User: The target is a HerA helicase barrel domain-containing protein from Chloroflexota: MSTPSYEYPFRIGEVIESDTNEFITQCYELYGAPSLGTLVKAGETESVYGVVSYSHTSGLDPTRRPIARGEGLASEDLVYDENPQLNRLLTTNFKTTIVGFKFSSQITTYLPPRPPRIHSFVSQCENTEILTFAKSLDFMGSILGANLPQSDDVAAAFIRYACQALPEETELRVESAKRLASLLGNDTRRLEGILRRIPND

The starting antibody Fv is: VH: QVQLVQSGAEVKKPGASVKVSCKASGYTLDNAFMHWVRQAPGQGLEWMGRIIPQFDYTKYAPRLQDRVTMTRDTSTSTVYMELSSLRSEDTAVYYCARDINNTFDYWGQGTTVTVSS VL: DVVMTQSPLSLPVTLGQPASISCKSSQSLVNPNGINFLNWFQQRPGQSPRRLIYWGSNRGSGVPDRFSGSGSGTDFTLKISRVEAEDVGVYYCMQSFRLPHTFGQGTRLEIK

Here is the predicted structure of the unmutated complex.
Amino acid sequence: MSTPSYEYPFRIGEVIESDTNEFITQCYELYGAPSLGTLVKAGETESVYGVVSYSHTSGLDPTRRPIARGEGLASEDLVYDENPQLNRLLTTNFKTTIVGFKFSSQITTYLPPRPPRIHSFVSQCENTEILTFAKSLDFMGSILGANLPQSDDVAAAFIRYACQALPEETELRVESAKRLASLLGNDTRRLEGILRRIPND
Amino acid sequence: QVQLVQSGAEVKKPGASVKVSCKASGYTLDNAFMHWVRQAPGQGLEWMGRIIPQFDYTKYAPRLQDRVTMTRDTSTSTVYMELSSLRSEDTAVYYCARDINNTFDYWGQGTTVTVSS
Amino acid sequence: DVVMTQSPLSLPVTLGQPASISCKSSQSLVNPNGINFLNWFQQRPGQSPRRLIYWGSNRGSGVPDRFSGSGSGTDFTLKISRVEAEDVGVYYCMQSFRLPHTFGQGTRLEIK
Repeated sequence: MSTPSYEYPFRIGEVIESDTNEFITQCYELYGAPSLGTLVKAGETESVYGVVSYSHTSGLDPTRRPIARGEGLASEDLVYDENPQLNRLLTTNFKTTIVGFKFSSQITTYLPPRPPRIHSFVSQCENTEILTFAKSLDFMGSILGANLPQSDDVAAAFIRYACQALPEETELRVESAKRLASLLGNDTRRLEGILRRIPND
Repeated sequence: QVQLVQSGAEVKKPGASVKVSCKASGYTLDNAFMHWVRQAPGQGLEWMGRIIPQFDYTKYAPRLQDRVTMTRDTSTSTVYMELSSLRSEDTAVYYCARDINNTFDYWGQGTTVTVSS
Repeated sequence: DVVMTQSPLSLPVTLGQPASISCKSSQSLVNPNGINFLNWFQQRPGQSPRRLIYWGSNRGSGVPDRFSGSGSGTDFTLKISRVEAEDVGVYYCMQSFRLPHTFGQGTRLEIK
């Protein structure tokens, strides 16, 4: 059996909930959610792309809250060492805002015709995919247009993530600032706020 | 199957230029980055620079920045490295290497460049 | 520039015995998602370098399972569980986190 031309993408989990605008991934590893702003893809040959906008760790049974177990323990790691069942009782899920798709080897930076299927594998993206979305930023209007306080943090986090994935590409930061300015119009306070969250180094 | 096939050995005089080609097959050139690495006789590996063929972006090692140029031709699936103002210390084997997600997964066979008077 | 330091630089090993090579970087190579941008290459005599390990611990396609990588941040180790005759060559670590990318000095593995 042949291996793909690249190593298996780093699989994070699989889709458990999906709609036109977003999908939710259950991680295979507890606390395995990518950081805010990470680009991920659902599906391996024809993919739906999303930006991590939210994650949480909670009990698998939504009707029962986890119980405090660590009173008197010297470190937080000992809670998990002494309670190995937590790995089966807890789950980490993350939500991604859909930003594009790949069809016939071409990446498109607007919403796909259909959301990803439940149980699609979710993995981190390749650098060329990250760069394609970072150069376009067409999807950023969807992220910035959300009514949530964290929308600006997600936008800034994606740009930080792209700049870290492509180190010393100073053009990327400048181009991102120009695209944000275009999207935000005259809202210079919001633009300045986002740019302060994207340090130069 | 991914292959990187480089141009043949070159003998050059000091002050001349050399242009080495690296032809990629088994993947679309725009779907990966390409790096150049050289190895002087009996020495270790030295990174020279990188091209992102997708957008024709280049970055070069600071020691070589004013002498090296990297280009690509997507129609022939080929990248080029040109090193000018050659010196005897530029005698080396020159490799292209494909970069997928910050890993150099495939390397060309190498091109020997000899600089002698 | 990130300095990559390998030890030992020369490694004579008896056939069938394990080998271990250390690589230390002057800066952390881990990104926010926990990926270490540290690579190991093998260069057999007269050949191009070949990828062995990527992201600190992942084995490249077609690489025998006797090769393993470990470590995080600044300290990395390549291990060969049972050295075979075909393992003769020079082993390099490389950081791919910062430009310019930089290599260790190389470790020459030889059979005693």

Where do they meet?

Expert: The VH loops cover the target's helical residues N127, T128, L131, T132 and K135 and reach its L166 to E169 loop, while VL touches E7 and Q164. Every structure and binding verdict here is computed, not measured. Numbering is sequential along each chain; antibody residues are marked VH or VL, and unmarked ones are the target's.

User: Take VH R98S/N102Y with VL L99N. VH R98 has no steady contact, VH N102 hydrogen-bonds to N127, and VL L99 grazes P167 and E168. Is predicted binding stronger or weaker?

Expert: Far weaker, with no reliable pose, so the start remains the working design. Tyrosine may be too bulky to replace asparagine beside N127, though that edit isn't isolated.

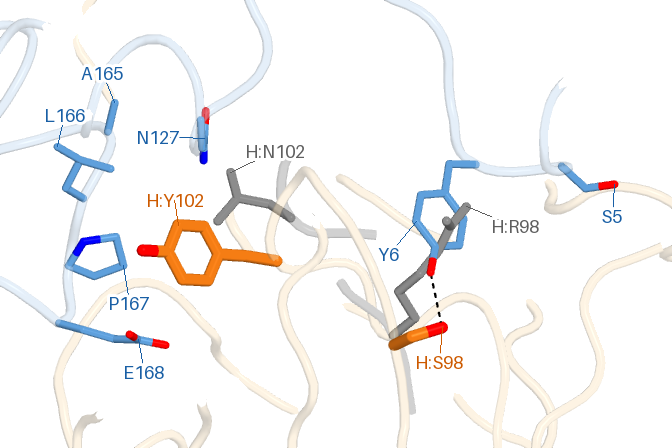
VH R98S/N102Y near N127 and E168, with old side chains gray, new ones orange and target residues blue. In every panel, a dashed line is a polar contact in that particular model; a bond that most other predictions lack is treated as absent in the text.

User: VH R50 forms a salt bridge with E169, and VH K59 bonds to E168's backbone. Would VH R50Q/K59V with VL L99F bind more weakly than the start, or more strongly?

Expert: Much more weakly, the prediction says. The pose is uncertain, but removing two positive charges beside an acidic loop is a plausible cause.

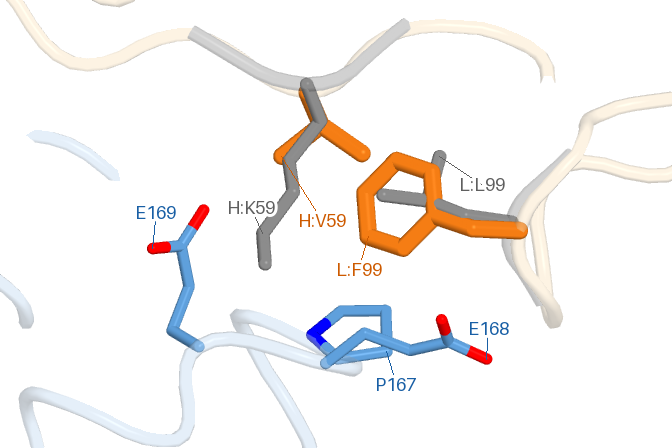
VH K59V and VL L99F near P167, E168 and E169, overlaid on the earlier pose.

User: VH Q54 hydrogen-bonds to T132, VH F55 rests against L131 and K135, and VH D99 lacks a steady partner. What's the verdict on VH Q54L/F55I/D99S?

Expert: Unfavourable, with far weaker predicted binding and no dependable pose. Losing a hydrogen bond and a ring together may matter, or VH D99 may support CDR-H3.

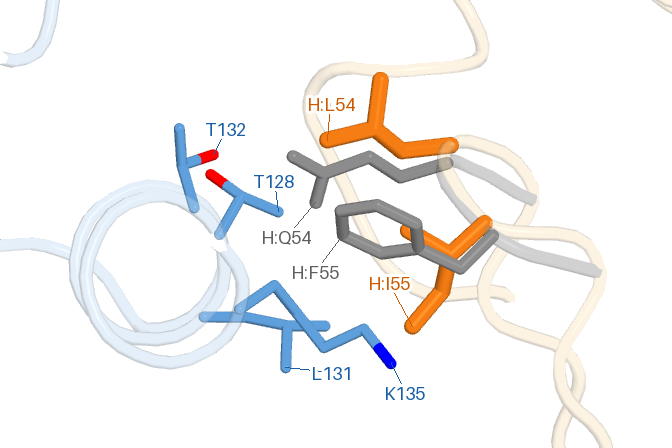
VH Q54L/F55I near L131, T132 and K135, overlaid on the earlier pose.

User: VH F33 lies against N127, T128 and L166. Would VH F33I/F55T/R98S count as affinity-maturing?

Expert: No, predicted affinity erodes sharply, and no clear pose emerges. Both original rings lie against the helix, which smaller side chains may cover poorly. VH R98S could also contribute.

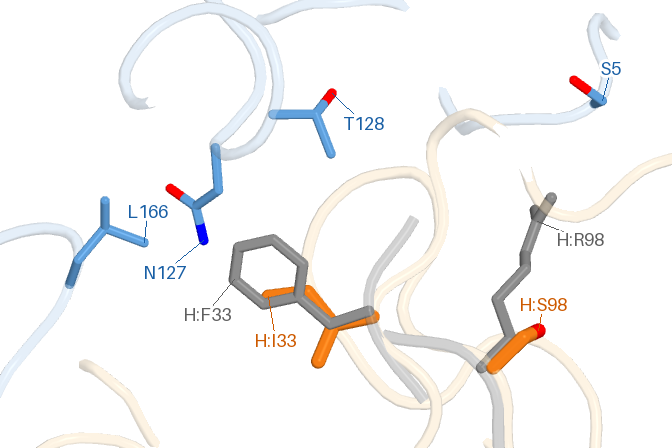
VH F33I/R98S near N127, T128 and L166, overlaid on the earlier pose.

User: VH D105 has no steady contact, and VL F97 brushes P167. Does VH F33R/D105F with VL F97R hurt binding?

Expert: Yes, it badly hurts predicted binding, leaving no trustworthy pose. Charged arginines seem poor substitutes for rings beside nonpolar L166 and P167.

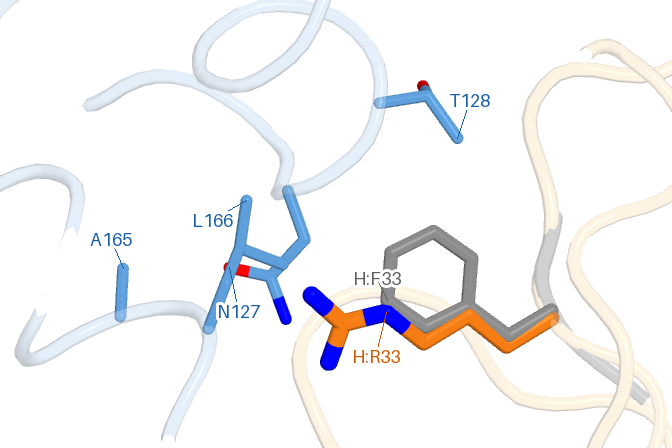
VH F33R near N127, T128 and L166, overlaid on the earlier pose.

User: VH F55H with VL S96V changes the ring on L131 and K135, plus a serine without steady contacts. Stronger or weaker?

Expert: Stronger, as modelled, so this becomes the working design. VH H55 hydrogen-bonds to T132, and VL V96 grazes P167 and E168. The pose shifts: VH N102 gains a bond to E168, while VH Q54 and VH Y57 lose theirs to T132 and K135. The benefit may come from this overall reseating.

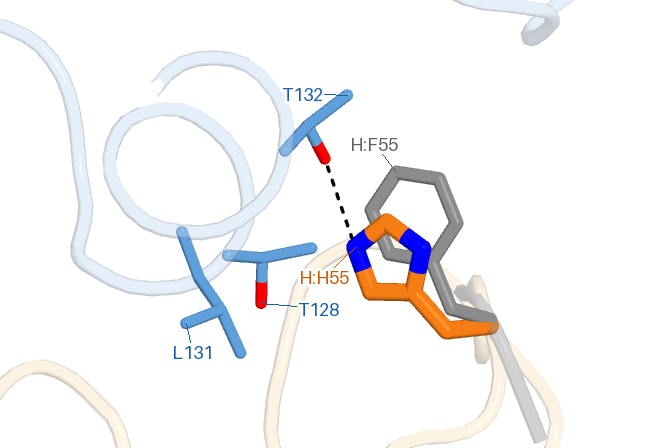
VH F55H near L131 and T132, with the old binder overlaid on the new pose.

User: VL F37 now rests on P167, while VL R98 bonds to that proline's backbone and touches T170. Would VL F37Y/V96S/R98K bind more weakly than the working design, or more strongly?

Expert: Far weaker binding is expected, with no reliable pose. The fit around P167 may be too exact even for conservative swaps, although undoing VL V96 could share the blame.

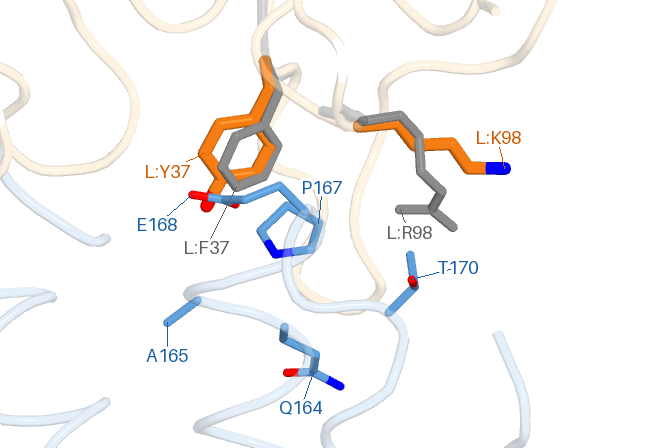
VL F37Y/R98K near P167 and T170, overlaid on the earlier pose.

User: VH N101 touches E126 and bonds to the E7 and N127 backbones; VH N102 bonds to N127 and E168. What's the verdict on VH N101Q/N102S with VL F37V?

Expert: Unfavourable: predicted binding drops steeply, and the pose is unresolved. Those bonds probably depend on asparagine's reach, and valine offers P167 less surface.

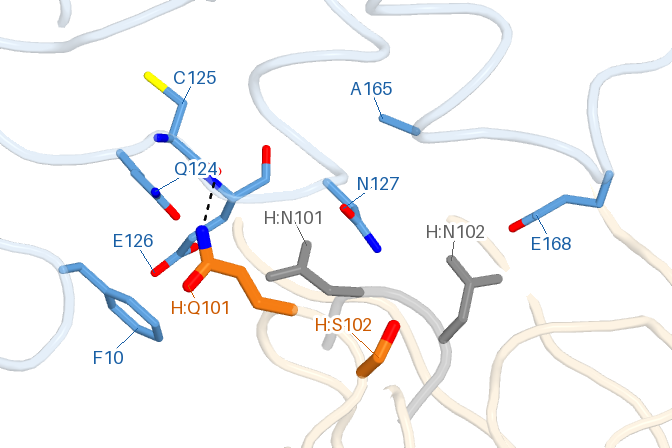
VH N101Q/N102S near E126, N127 and E168.

User: VH H55 bonds to T132, VH D105 bonds to Y8 close to like-charged E7, and VL Y54 rests on E7. Does VH H55Q/D105M with VL Y54K hurt binding?

Expert: No, predicted binding is essentially unchanged, and the working design stays. VH Q55 keeps the T132 bond, VH M105 touches E7, and VL K54 forms a salt bridge with it, perhaps offsetting lost bonds to Y8 and N127.

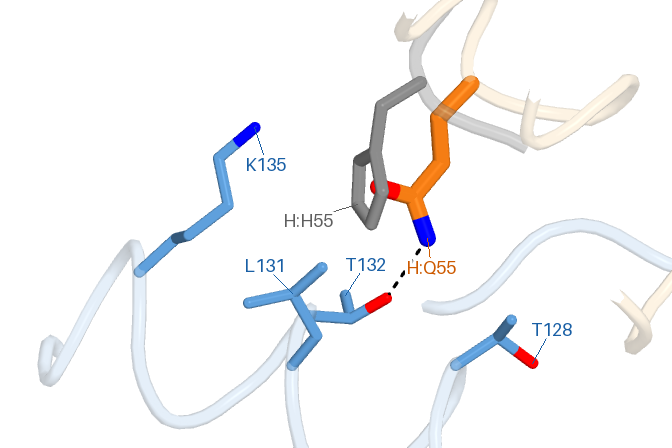
VH H55Q near L131, T132 and K135.

User: In CDR-H1, VH L29 lacks steady contacts, VH N31 bonds to K102 and T128, and VH F33 still meets the helix. Is VH L29I/N31D/F33W affinity-maturing?

Expert: No, predicted affinity stays flat, so the edits are dropped. VH W33 still lies against N127 and L166, reaches E168 and bonds to T128, so a larger ring seems tolerated. VH D31 forms a salt bridge with K102, but VH N102 loses its N127 bond. Gains and losses may cancel.

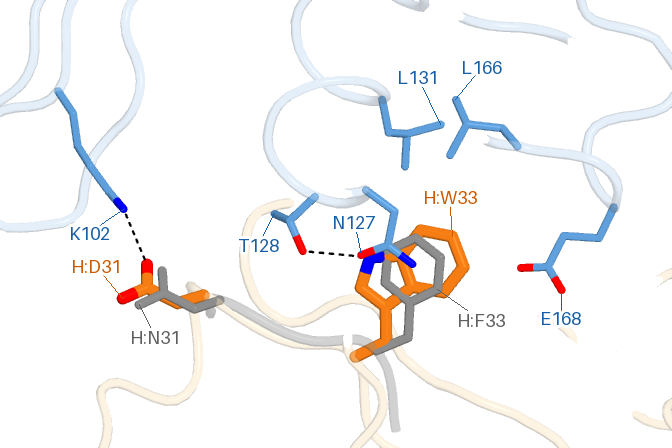
VH N31D/F33W near K102, N127, T128 and L166.

User: VH D30 grazes T128, VH N31 bonds to K102, and VL P32 rests on Q164. With VH D30T/N31D and VL P32G, stronger or weaker?

Expert: Stronger by prediction, and all three edits carry forward. VH D31 forms the K102 salt bridge, VH T30 brushes S105 and T128, and VL G32 grazes Q164. Charge pairing may help, but it also appears in a neutral variant, so it can't take sole credit.

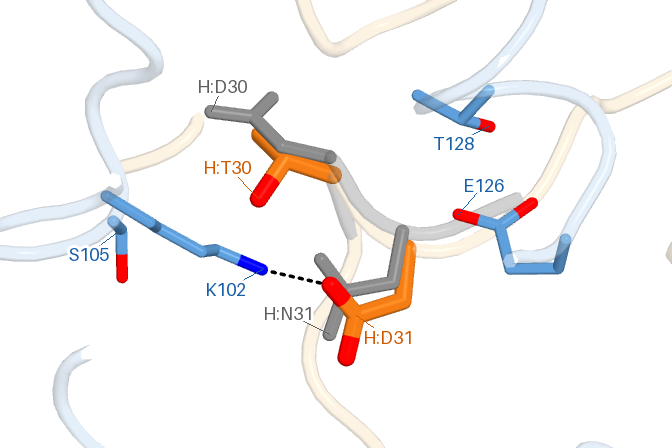
VH D30T/N31D near K102, S105 and T128.

User: VH A32 skims T128, VH I52 skims L131, and VH H55 bonds to T132. Would VH A32L/I52V/H55L bind more weakly or more strongly?

Expert: More strongly, the prediction suggests, making this the working design. VH L32 reaches E126, VH L55 covers L131 and T132, and VH V52, VH F33 and VH Y57 also settle against L131. Burying nonpolar L131 probably outweighs the lost hydrogen bond.

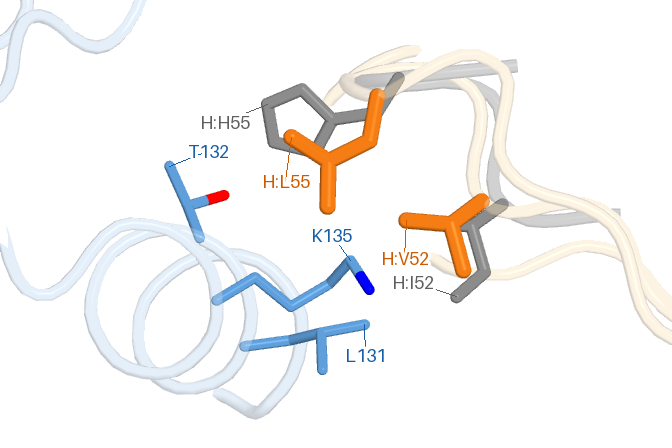
VH I52V/H55L near L131, T132 and K135.

User: VH D31 pairs with K102, VH Y57 touches L131 and K135 and bonds to E169, and VH D105 bonds to Y8. What's the verdict on VH D31N/Y57R/D105N?

Expert: Unfavourable, with weaker predicted binding. The Y8 bond survives, but the K102 salt bridge becomes a hydrogen bond, and VH R57 leaves L131 and E169 while placing positive charge beside K135. Either change could explain it.

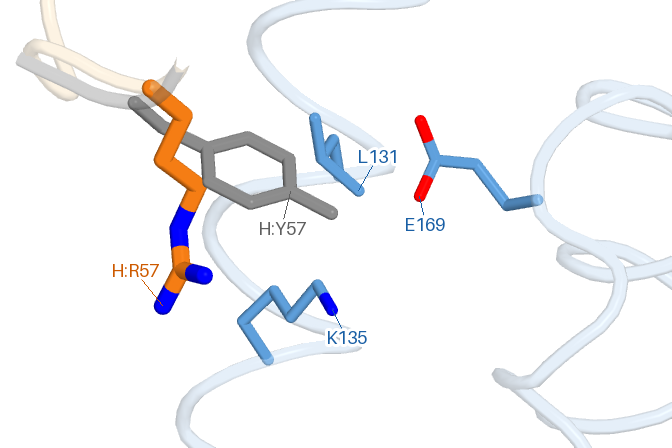
VH Y57R near L131, K135 and E169.

User: VH L32 touches E126, VH D105 bonds to Y8, and VL I35 grazes P4. Would VH L32F/D105G with VL I35V mature affinity?

Expert: No, computed affinity stays flat, and nothing is kept. VH F32 still meets E126, VH G105 only brushes E7, and VL V35 has no steady contact. The Y8 bond seems dispensable.

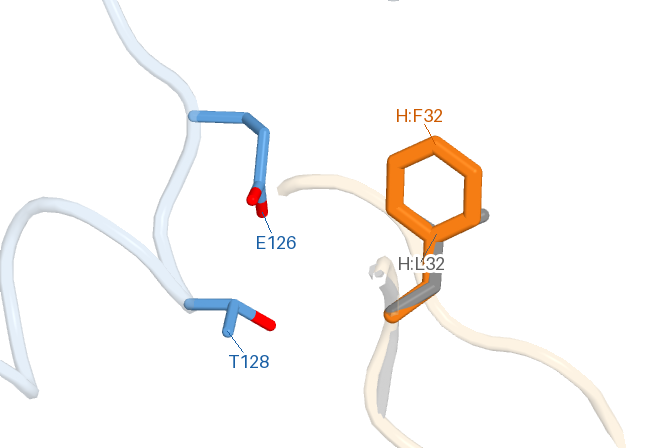
VH L32F near E126 and T128.

User: VH Q54 bonds to S105's backbone and touches I107 and T128; VL W55 covers S5, Y6 and E7. Does VH Q54I with VL W55V hurt binding?

Expert: No, modelled binding is essentially unchanged, so the working design stands. VH I54 retains I107 and T128, and VL V55 retains Y6, suggesting the lost contacts contribute little.

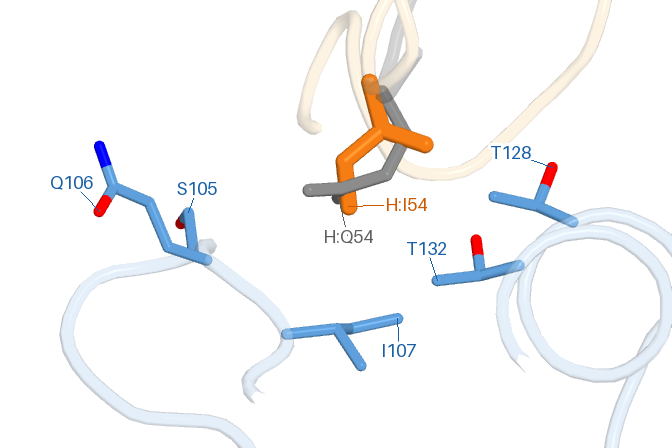
VH Q54I near S105, I107 and T128.

User: VH L55 covers L131 and T132, VH I100 meets E7 and Y8, and VL I35 grazes P4. VH L55I/I100V with VL I35K: stronger or weaker?

Expert: Neither; the prediction is about equal. VH I55 keeps T132, VH V100 meets P4, and VL K35 has no steady partner. New CDR-H1 contacts with Y6 may offset the losses.

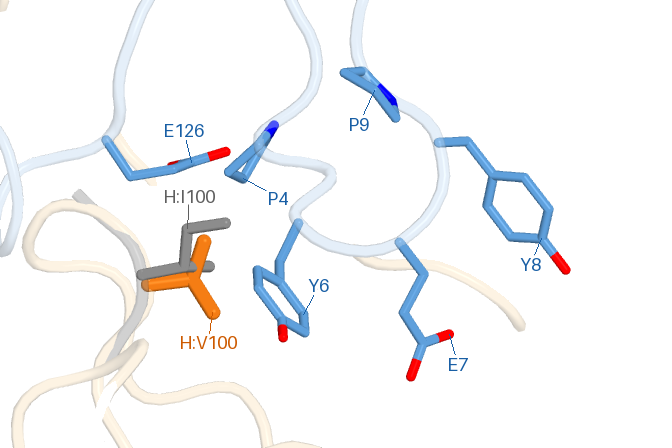
VH I100V near P4, E7 and Y8.

User: Which design is best overall?

Expert: The one carrying VH D30T/N31D/A32L/I52V/F55L and VL P32G/S96V, with a confidently modelled interface and far better predicted binding than the start: VH: QVQLVQSGAEVKKPGASVKVSCKASGYTLTDLFMHWVRQAPGQGLEWMGRIVPQLDYTKYAPRLQDRVTMTRDTSTSTVYMELSSLRSEDTAVYYCARDINNTFDYWGQGTTVTVSS VL: DVVMTQSPLSLPVTLGQPASISCKSSQSLVNGNGINFLNWFQQRPGQSPRRLIYWGSNRGSGVPDRFSGSGSGTDFTLKISRVEAEDVGVYYCMQVFRLPHTFGQGTRLEIK

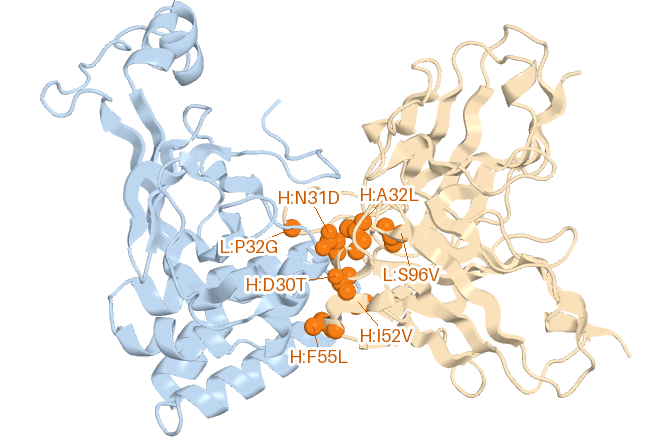
The final complex, target pale blue and binder pale orange, with side chains that differ from the start as orange spheres.

User: What does this target want from a binder?

Expert: The predictions favour an aromatic ring at VH 33 and nonpolar packing around L131 from VH V52, VH L55 and VH Y57. They favour complementary charges, VH D31 for K102 and VH R50 for E169, and short hydrogen-bonding amides at VH N101 and VH N102. VL F37, VL F97 and VL R98 are best kept around P167, while VH 54 and VH 105 appear more forgiving. Since edits come in groups, individual roles are inferred, but the predictions argue against losing the VH 33 ring, resizing those asparagines, stripping positive charge near E168 and E169, or adding it beside K135.